Side-chain changes in a minibinder for a ribbon-helix-helix protein

The target is a bacterial ribbon-helix-helix domain-containing protein.

Target sequence: MLTTTRFLPPEAVMCDIYASTDPSLYQSVARSVRIGGVVTSIKVERHFWQILEDIAAEGGLSLPQFLTQLHDEVIERRGEIGNFASLLRVVCATYLNRQLKP

Starting minibinder sequence: MPPSPNDTPEERRLRPKLQRRMDLLAYIMNRVVNGEASDMTHEDIGIFLGDAEQILRELGYLIPPGEYESFRALLERAIAAHAAQ

All structures and binding effects described here are predicted by computation, and none has been measured in the laboratory.

1. The starting sequence is the first working design. Its Met40, a loop residue resting against the target's Arg89, is changed to Leu. For binding, this is predicted to be detrimental, and Met40 stays. Leucine keeps the Arg89 contact and also reaches the target's Ser86, so lost contacts do not explain the result; the flexible, unbranched methionine may simply fit better.

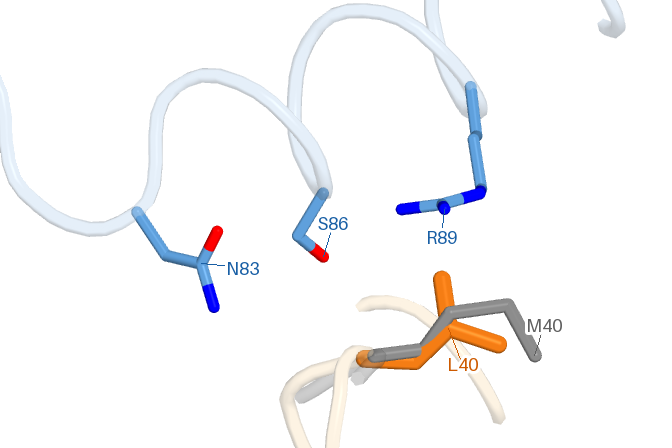
Met40 to Leu near the target's Asn83, Ser86 and Arg89, with the old side chain gray, the new one orange and target residues blue. These views use one predicted model apiece and draw its polar contacts as dashes; a bond that most other predictions lack is treated as absent in the text.

2. Tyr27 in the binder's first helix is changed to Phe. The tyrosine lies against the target's Tyr26, Glu45 and Phe48 and hydrogen-bonds to Glu45. The modelled interface is much less stable afterwards, and the change is dropped. The variant cannot be placed reliably on the target. Since only a hydroxyl is removed, the bond to Glu45 is probably an anchor.

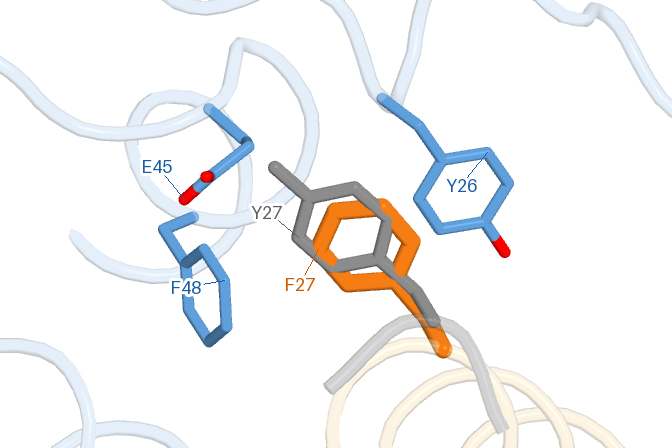
Tyr27 to Phe, with the target's Tyr26, Glu45 and Phe48.

3. Phe71 in the binder's third helix, which only grazes the target's Met14 and Tyr18, is changed to Asp. Against the working design, the variant loses heavily on predicted affinity and is discarded. No dependable binding position emerges. Such faint contacts do not explain the loss, but a charge replacing an aromatic ring may disturb the binder's own packing.

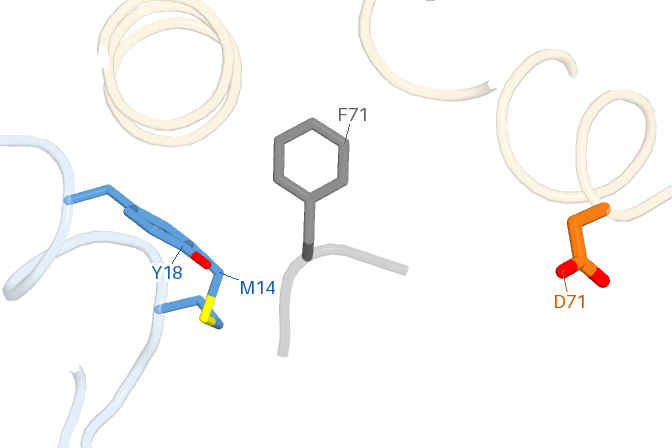
Phe71 to Asp, laid onto the earlier design's pose, with the target's Met14 and Tyr18.

4. Phe48 in the binder's second helix, which covers the target's Arg89, Val90 and Ala93, is changed to Tyr. The change is computed to be detrimental and is not kept. Tyrosine retains only Ala93. Although the binder's Leu24 now also meets Ala93, its Met40, Thr41 and Ile47 lose their hold on the target's Arg89, Ser86 and Val90, respectively. The added hydroxyl seems to find no room and to displace neighbouring residues.

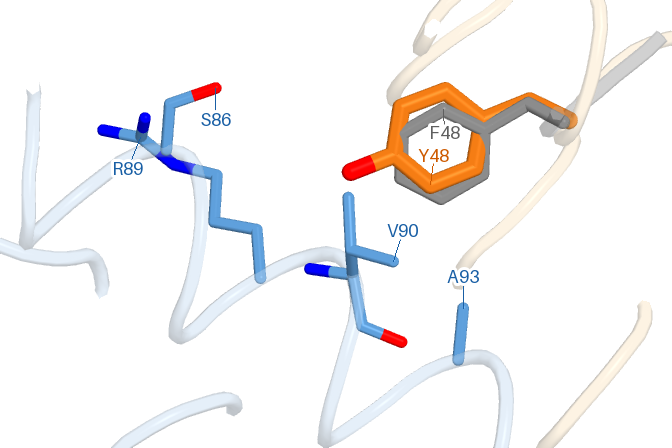
Phe48 to Tyr, with the target's Ser86, Arg89, Val90 and Ala93.

5. This step changes the binder's Leu24 to Met and Asp44 to Gln. Leu24, in the first helix, contacts the target's Phe48; Asp44, in the second, hydrogen-bonds to the target's Ser86 and lies against Val90. The predicted interface is far less stable, and both changes are set aside. The complex has no trustworthy arrangement. Either longer side chain might crowd the interface, but their effects cannot be separated.

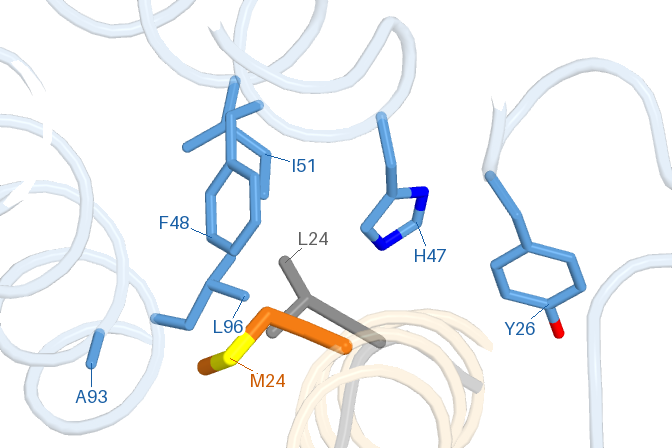
Leu24 to Met, with the target's Tyr26, His47, Phe48, Ile51, Ala93 and Leu96.

6. The binder's Leu24, beside the target's Phe48, is now changed alone, to Phe. The variant loses by a wide margin on expected affinity, so leucine remains. Again the binder finds no convincing placement. Both residues are hydrophobic, which suggests that shape matters here and a rigid ring is too bulky.

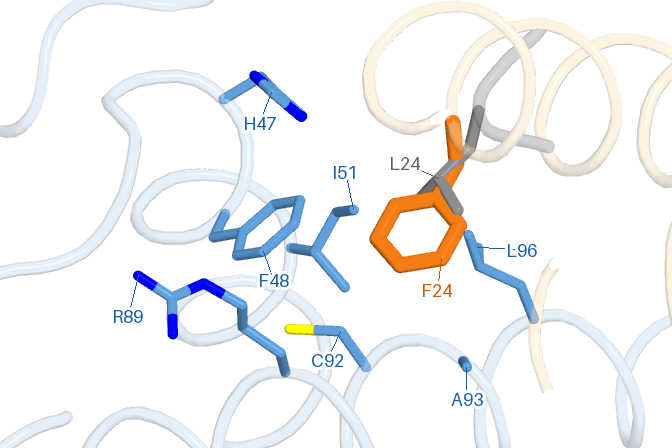
Leu24 to Phe, with the target's His47, Phe48, Ile51, Arg89, Cys92, Ala93 and Leu96.

7. The binder's Asp44, partner to the target's Ser86 and Val90, is changed to Gly. For predicted binding this is detrimental, and it is not adopted. Glycine merely brushes Val90, and a new hydrogen bond from the binder's Thr41 to Ser86 evidently does not compensate. Besides giving up the aspartate's bond and packing, glycine may loosen the helix.

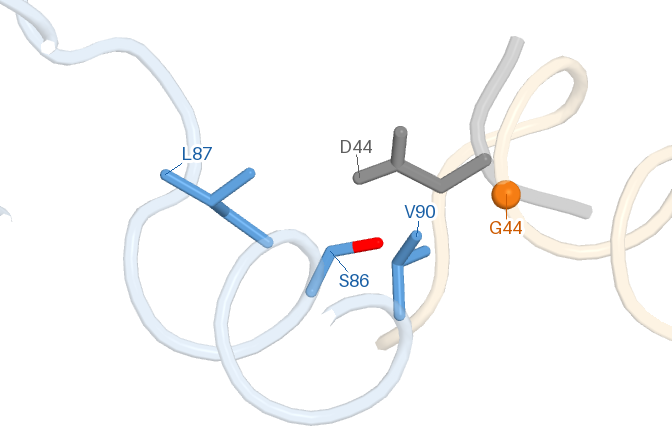
Asp44 to Gly, with the target's Ser86, Leu87 and Val90.

8. The binder's Asp23 is changed to Tyr and Asp44 to Phe. Asp23, in the first helix, just reaches the target's Tyr26, while Asp44 holds Ser86 and Val90. The computed interface is much less stable, and the pair is rejected. No reliable complex is obtained. Phenylalanine cannot hydrogen-bond to Ser86, a loss consistent with step 7, though Tyr23 may also contribute.

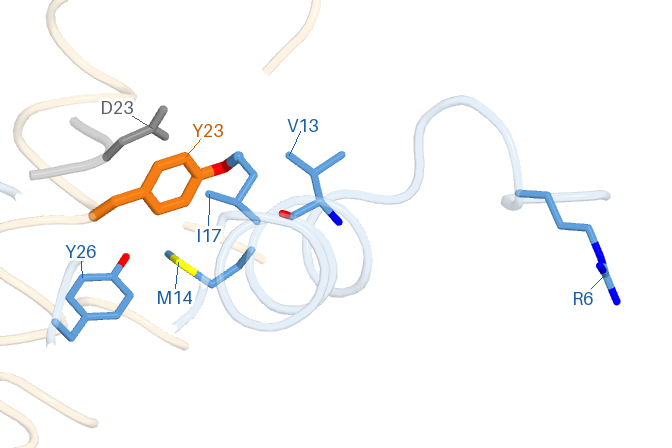
Asp23 to Tyr, with the target's Arg6, Val13, Met14, Ile17 and Tyr26.

9. The binder's Asn30 is changed to Phe and Leu59 to Tyr. Asn30, in the first helix, skims the target's Tyr18; Leu59, in the second, rests on the target's Leu100. The variant wins on predicted affinity and becomes the working design. Phe30 meets the target's Met14, and Tyr59 keeps the Leu100 contact. The binder's Arg13 also gains a hydrogen bond to the target's Gln99 backbone, and its Arg77 reaches Pro10. The rings plausibly cover more nonpolar surface, but neither can be credited alone.

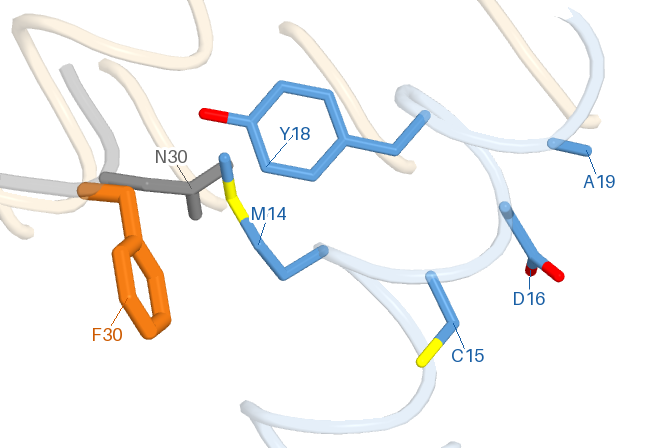
Asn30 to Phe, with the target's Met14, Cys15, Asp16, Tyr18 and Ala19.

10. Ala26 in the binder's first helix, now against the target's Ile17, is changed to Ser. The predicted effect on binding is neutral, and alanine is retained. Serine has only a marginal contact with Ile17, suggesting that this small nonpolar contact contributes little.

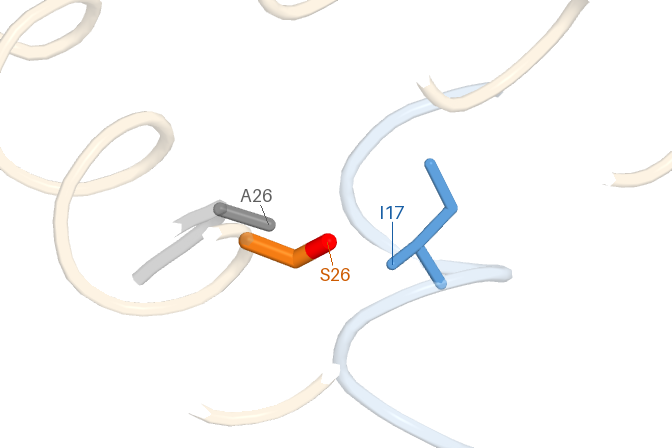
Ala26 to Ser, with the target's Ile17.

11. The binder's Leu24 and Tyr27 are both changed to Glu. Leu24 currently contacts the target's Phe48 and Leu96; Tyr27 lies among Tyr18, Tyr26, Phe48 and its hydrogen-bond partner Glu45. The modelled interface becomes far less stable, and neither change is kept. The variant has no credible docking position. Likely causes, inseparable here, are a charge facing hydrophobic residues and repulsion from Glu45.

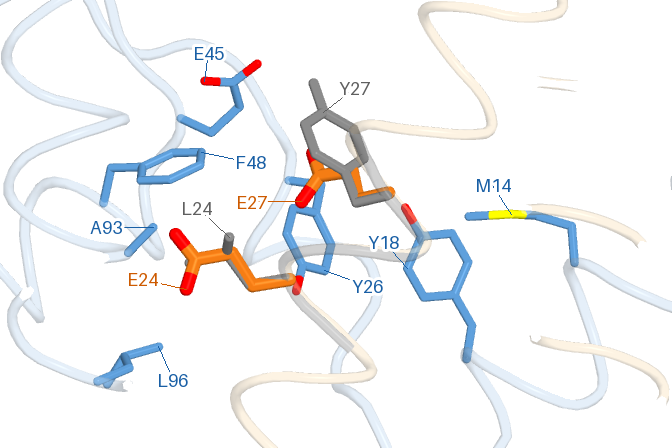
Tyr27 to Glu and Leu24 to Glu, laid onto the earlier design's pose, with the target's Met14, Tyr18, Tyr26, Glu45, Phe48, Ala93 and Leu96.

12. Arg21 in the binder's first helix is changed to His. The arginine extends over the target's Leu96, Asn97 and Leu100 and hydrogen-bonds to Asn97. The variant wins by a large margin on predicted affinity and is carried forward. Histidine sits against Ala93, Leu96 and Asn97 without that bond, while the binder's Arg13 and Tyr59 gain hydrogen bonds to the target's backbone at Lys101 and Leu100, respectively. A compact, largely uncharged ring may suit this mostly nonpolar helix face and let neighbours settle closer.

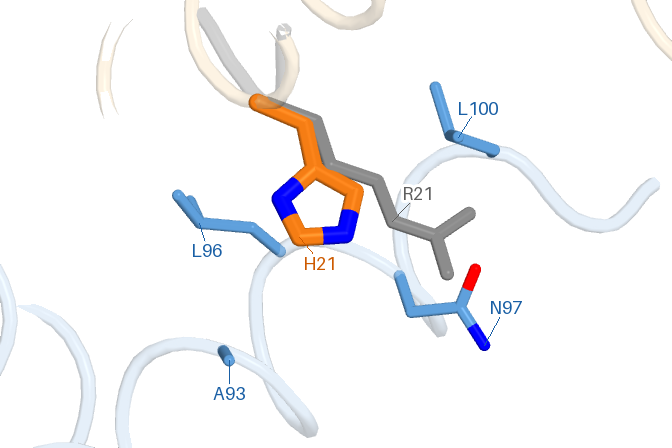
Arg21 to His, with the target's Ala93, Leu96, Asn97 and Leu100.

13. The binder's Lys17 is changed to Arg and Thr41 to Asn. Lys17, in the first helix, leans on the target's Gln99, and the loop residue Thr41 makes a backbone hydrogen bond to Ser86. Together the changes are computed to be neutral and are left out. Both interactions survive, probably because one change is conservative and the other leaves the bonding backbone intact. The binder's Asp39 trades a backbone bond with the target's Arg89 for one with Asn83, and its Asp23 gains one with Tyr26.

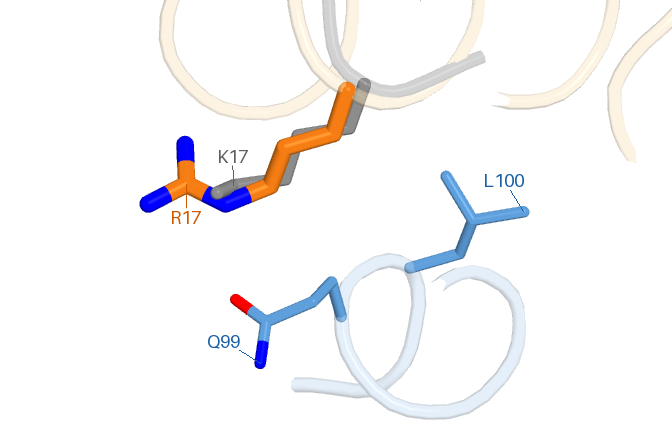
Lys17 to Arg, with the target's Gln99 and Leu100.

14. Glu58 in the binder's second helix, in glancing contact with the target's Lys101, is changed to Met. The predicted interface is about as stable as before, and Glu58 stays. Methionine makes no lasting contact with the target, so the position appears peripheral despite the opposite charges it originally brings together.

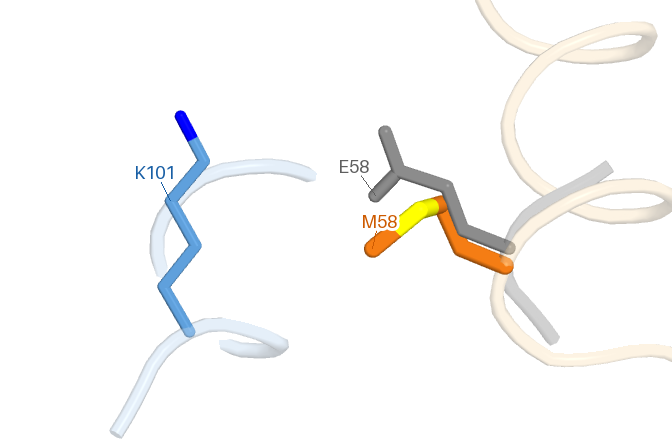
Glu58 to Met, with the target's Lys101.

15. Asp51 in the binder's second helix, only lightly touching the target's Ala93 and Asn97, is changed to Leu. The variant wins on expected affinity and becomes the working design. Leucine settles against both residues. The binder's His21 gains a hydrogen bond to Asn97, although its Arg13 loses the one to Lys101. A nonpolar side chain probably fills this space without the cost of stripping water from a carboxylate.

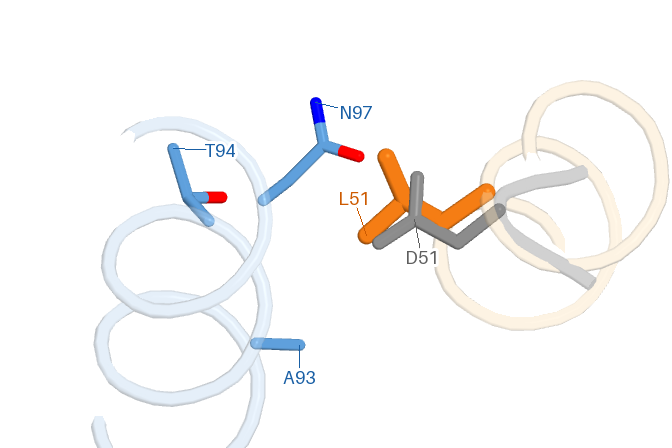
Asp51 to Leu, with the target's Ala93, Thr94 and Asn97.

16. Leu18 in the binder's first helix, which contacts the target's Leu100, is changed to Ile. The change is predicted to be neutral and is not taken up. Isoleucine draws back from Leu100 and His21 loses its bond to the target's Asn97, but the binder's Ile55 now meets Leu100, perhaps offsetting these losses.

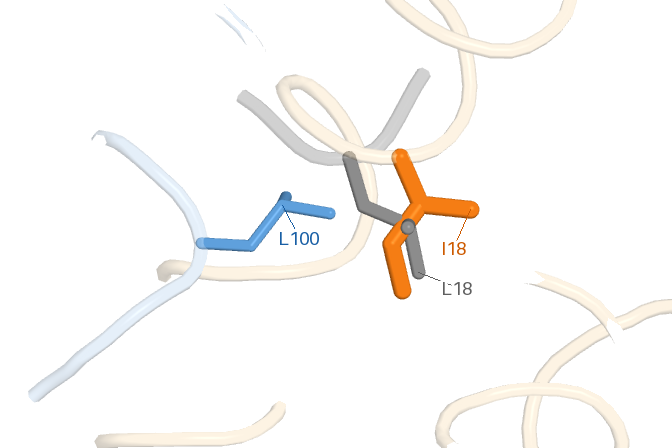
Leu18 to Ile, with the target's Leu100.

17. In the binder's first helix, Glu10 is changed to Gln and Asp23 to Asn. Glu10 grazes the target's Pro102, and Asp23 its Thr21 and Tyr26. Modelled stability is about the same, so the working design stands. Gln10 has no persistent contact, whereas Asn23 hydrogen-bonds to Thr21; the binder's His21 and Phe30 also reach the target's Leu100 and Tyr18. These additions bring no clear gain, possibly because an exposed hydrogen bond merely replaces one with water.

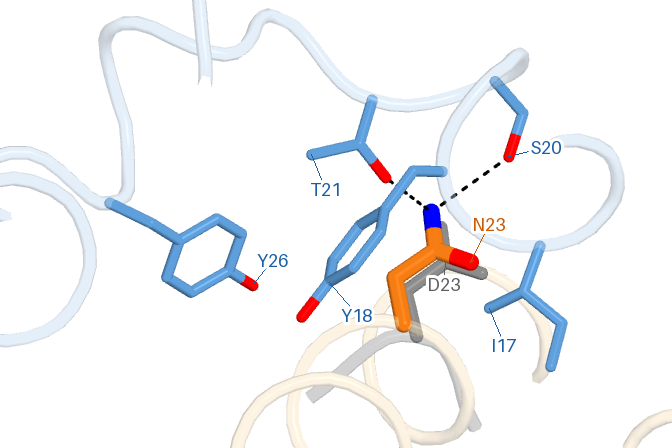
Asp23 to Asn, with the target's Ile17, Tyr18, Ser20, Thr21 and Tyr26.

18. The binder's Leu51, against the target's Ala93 and Asn97, is changed to Ile. The variant ties on predicted affinity, and leucine is kept. Isoleucine preserves both contacts, while the binder's Thr41 meets the target's Asn83 and its Gln54 hydrogen-bonds to Asn97. Taken with step 15, this suggests that nonpolar bulk matters here more than exact branching.

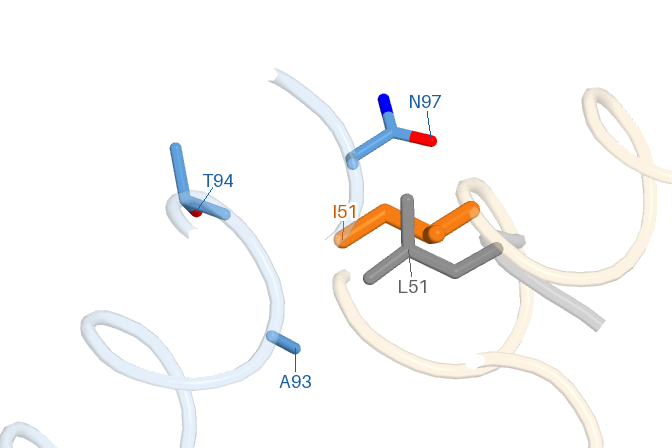
Leu51 to Ile, with the target's Ala93, Thr94 and Asn97.

19. In the binder's first helix, Arg20 is changed to Trp and Ile28 to Pro. Arg20 forms a salt bridge with the target's Asp54 and lies along Leu96; Ile28 contacts the target's Phe48. The pair is predicted to be strongly detrimental and is discarded. Tryptophan reaches the target's His47, Ile51 and Leu96 but forfeits the salt bridge, and proline scarcely meets Phe48. The binder's His21 gains Leu100 but loses its Asn97 bond, and Tyr27 loses both its Glu45 bond and its Phe48 contact. Proline may distort the helix beside Tyr27, though the blame cannot be apportioned.

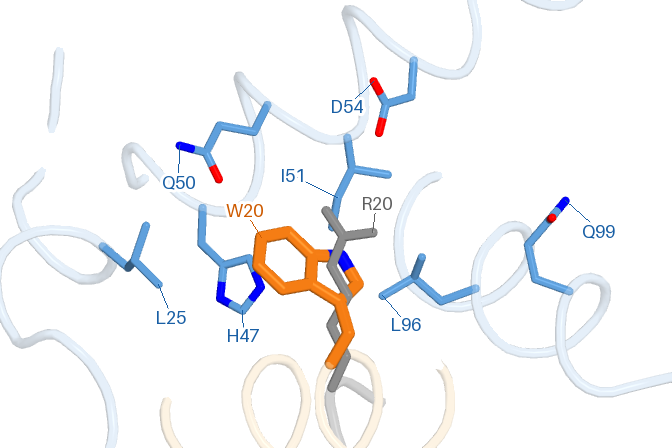
Arg20 to Trp, with the target's Leu25, His47, Gln50, Ile51, Asp54, Leu96 and Gln99.

The best design is that of step 15, carrying Arg21 to His, Asn30 to Phe, Asp51 to Leu and Leu59 to Tyr. It is predicted to bind far better than the starting design, with a confidently modelled interface.

Final minibinder sequence: MPPSPNDTPEERRLRPKLQRHMDLLAYIMFRVVNGEASDMTHEDIGIFLGLAEQILREYGYLIPPGEYESFRALLERAIAAHAAQ

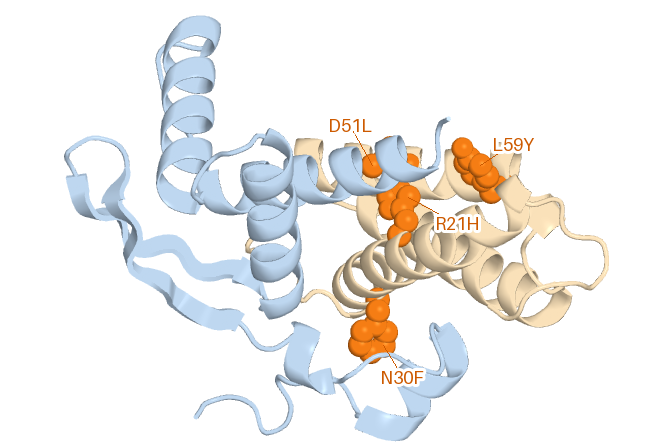
The whole final complex, with the target pale blue, the binder pale orange and side chains that differ from the start as orange spheres.

The predictions favor close, mostly nonpolar coverage of the target helix running from Ser86 to Leu100. On the binder, this means phenylalanine at 48 over Val90 and Ala93, leucine or isoleucine at 51, and a compact histidine at 21 beside Leu96 and Asn97. Tyrosine at 59, bonded to the Leu100 backbone, and phenylalanine at 30 are favored as a pair, although Phe30 is not among the final model's firm contacts. The target's Phe48 is best met by leucine at binder position 24, with Ile28 alongside.

Polar anchors complete the favored interface: the binder's Tyr27 hydroxyl bonds to the target's Glu45, and its Asp44 to Ser86. Salt bridges from the binder's Arg20, Arg31 and Asp39 to the target's Asp54, Glu45 and Arg89 are also present, though not tested individually. Binder positions 10, 17, 23, 26, 41 and 58 appear tolerant of the mild or peripheral changes tried. The predictions argue against an aromatic ring at 24, removing the hydroxyl at 27 or adding one at 48, and replacing Met40 with leucine, Asp44 with glycine or Phe71 with aspartate. Less directly, they also discourage acidic residues facing the target's Phe48 and proline within the binder's first helix.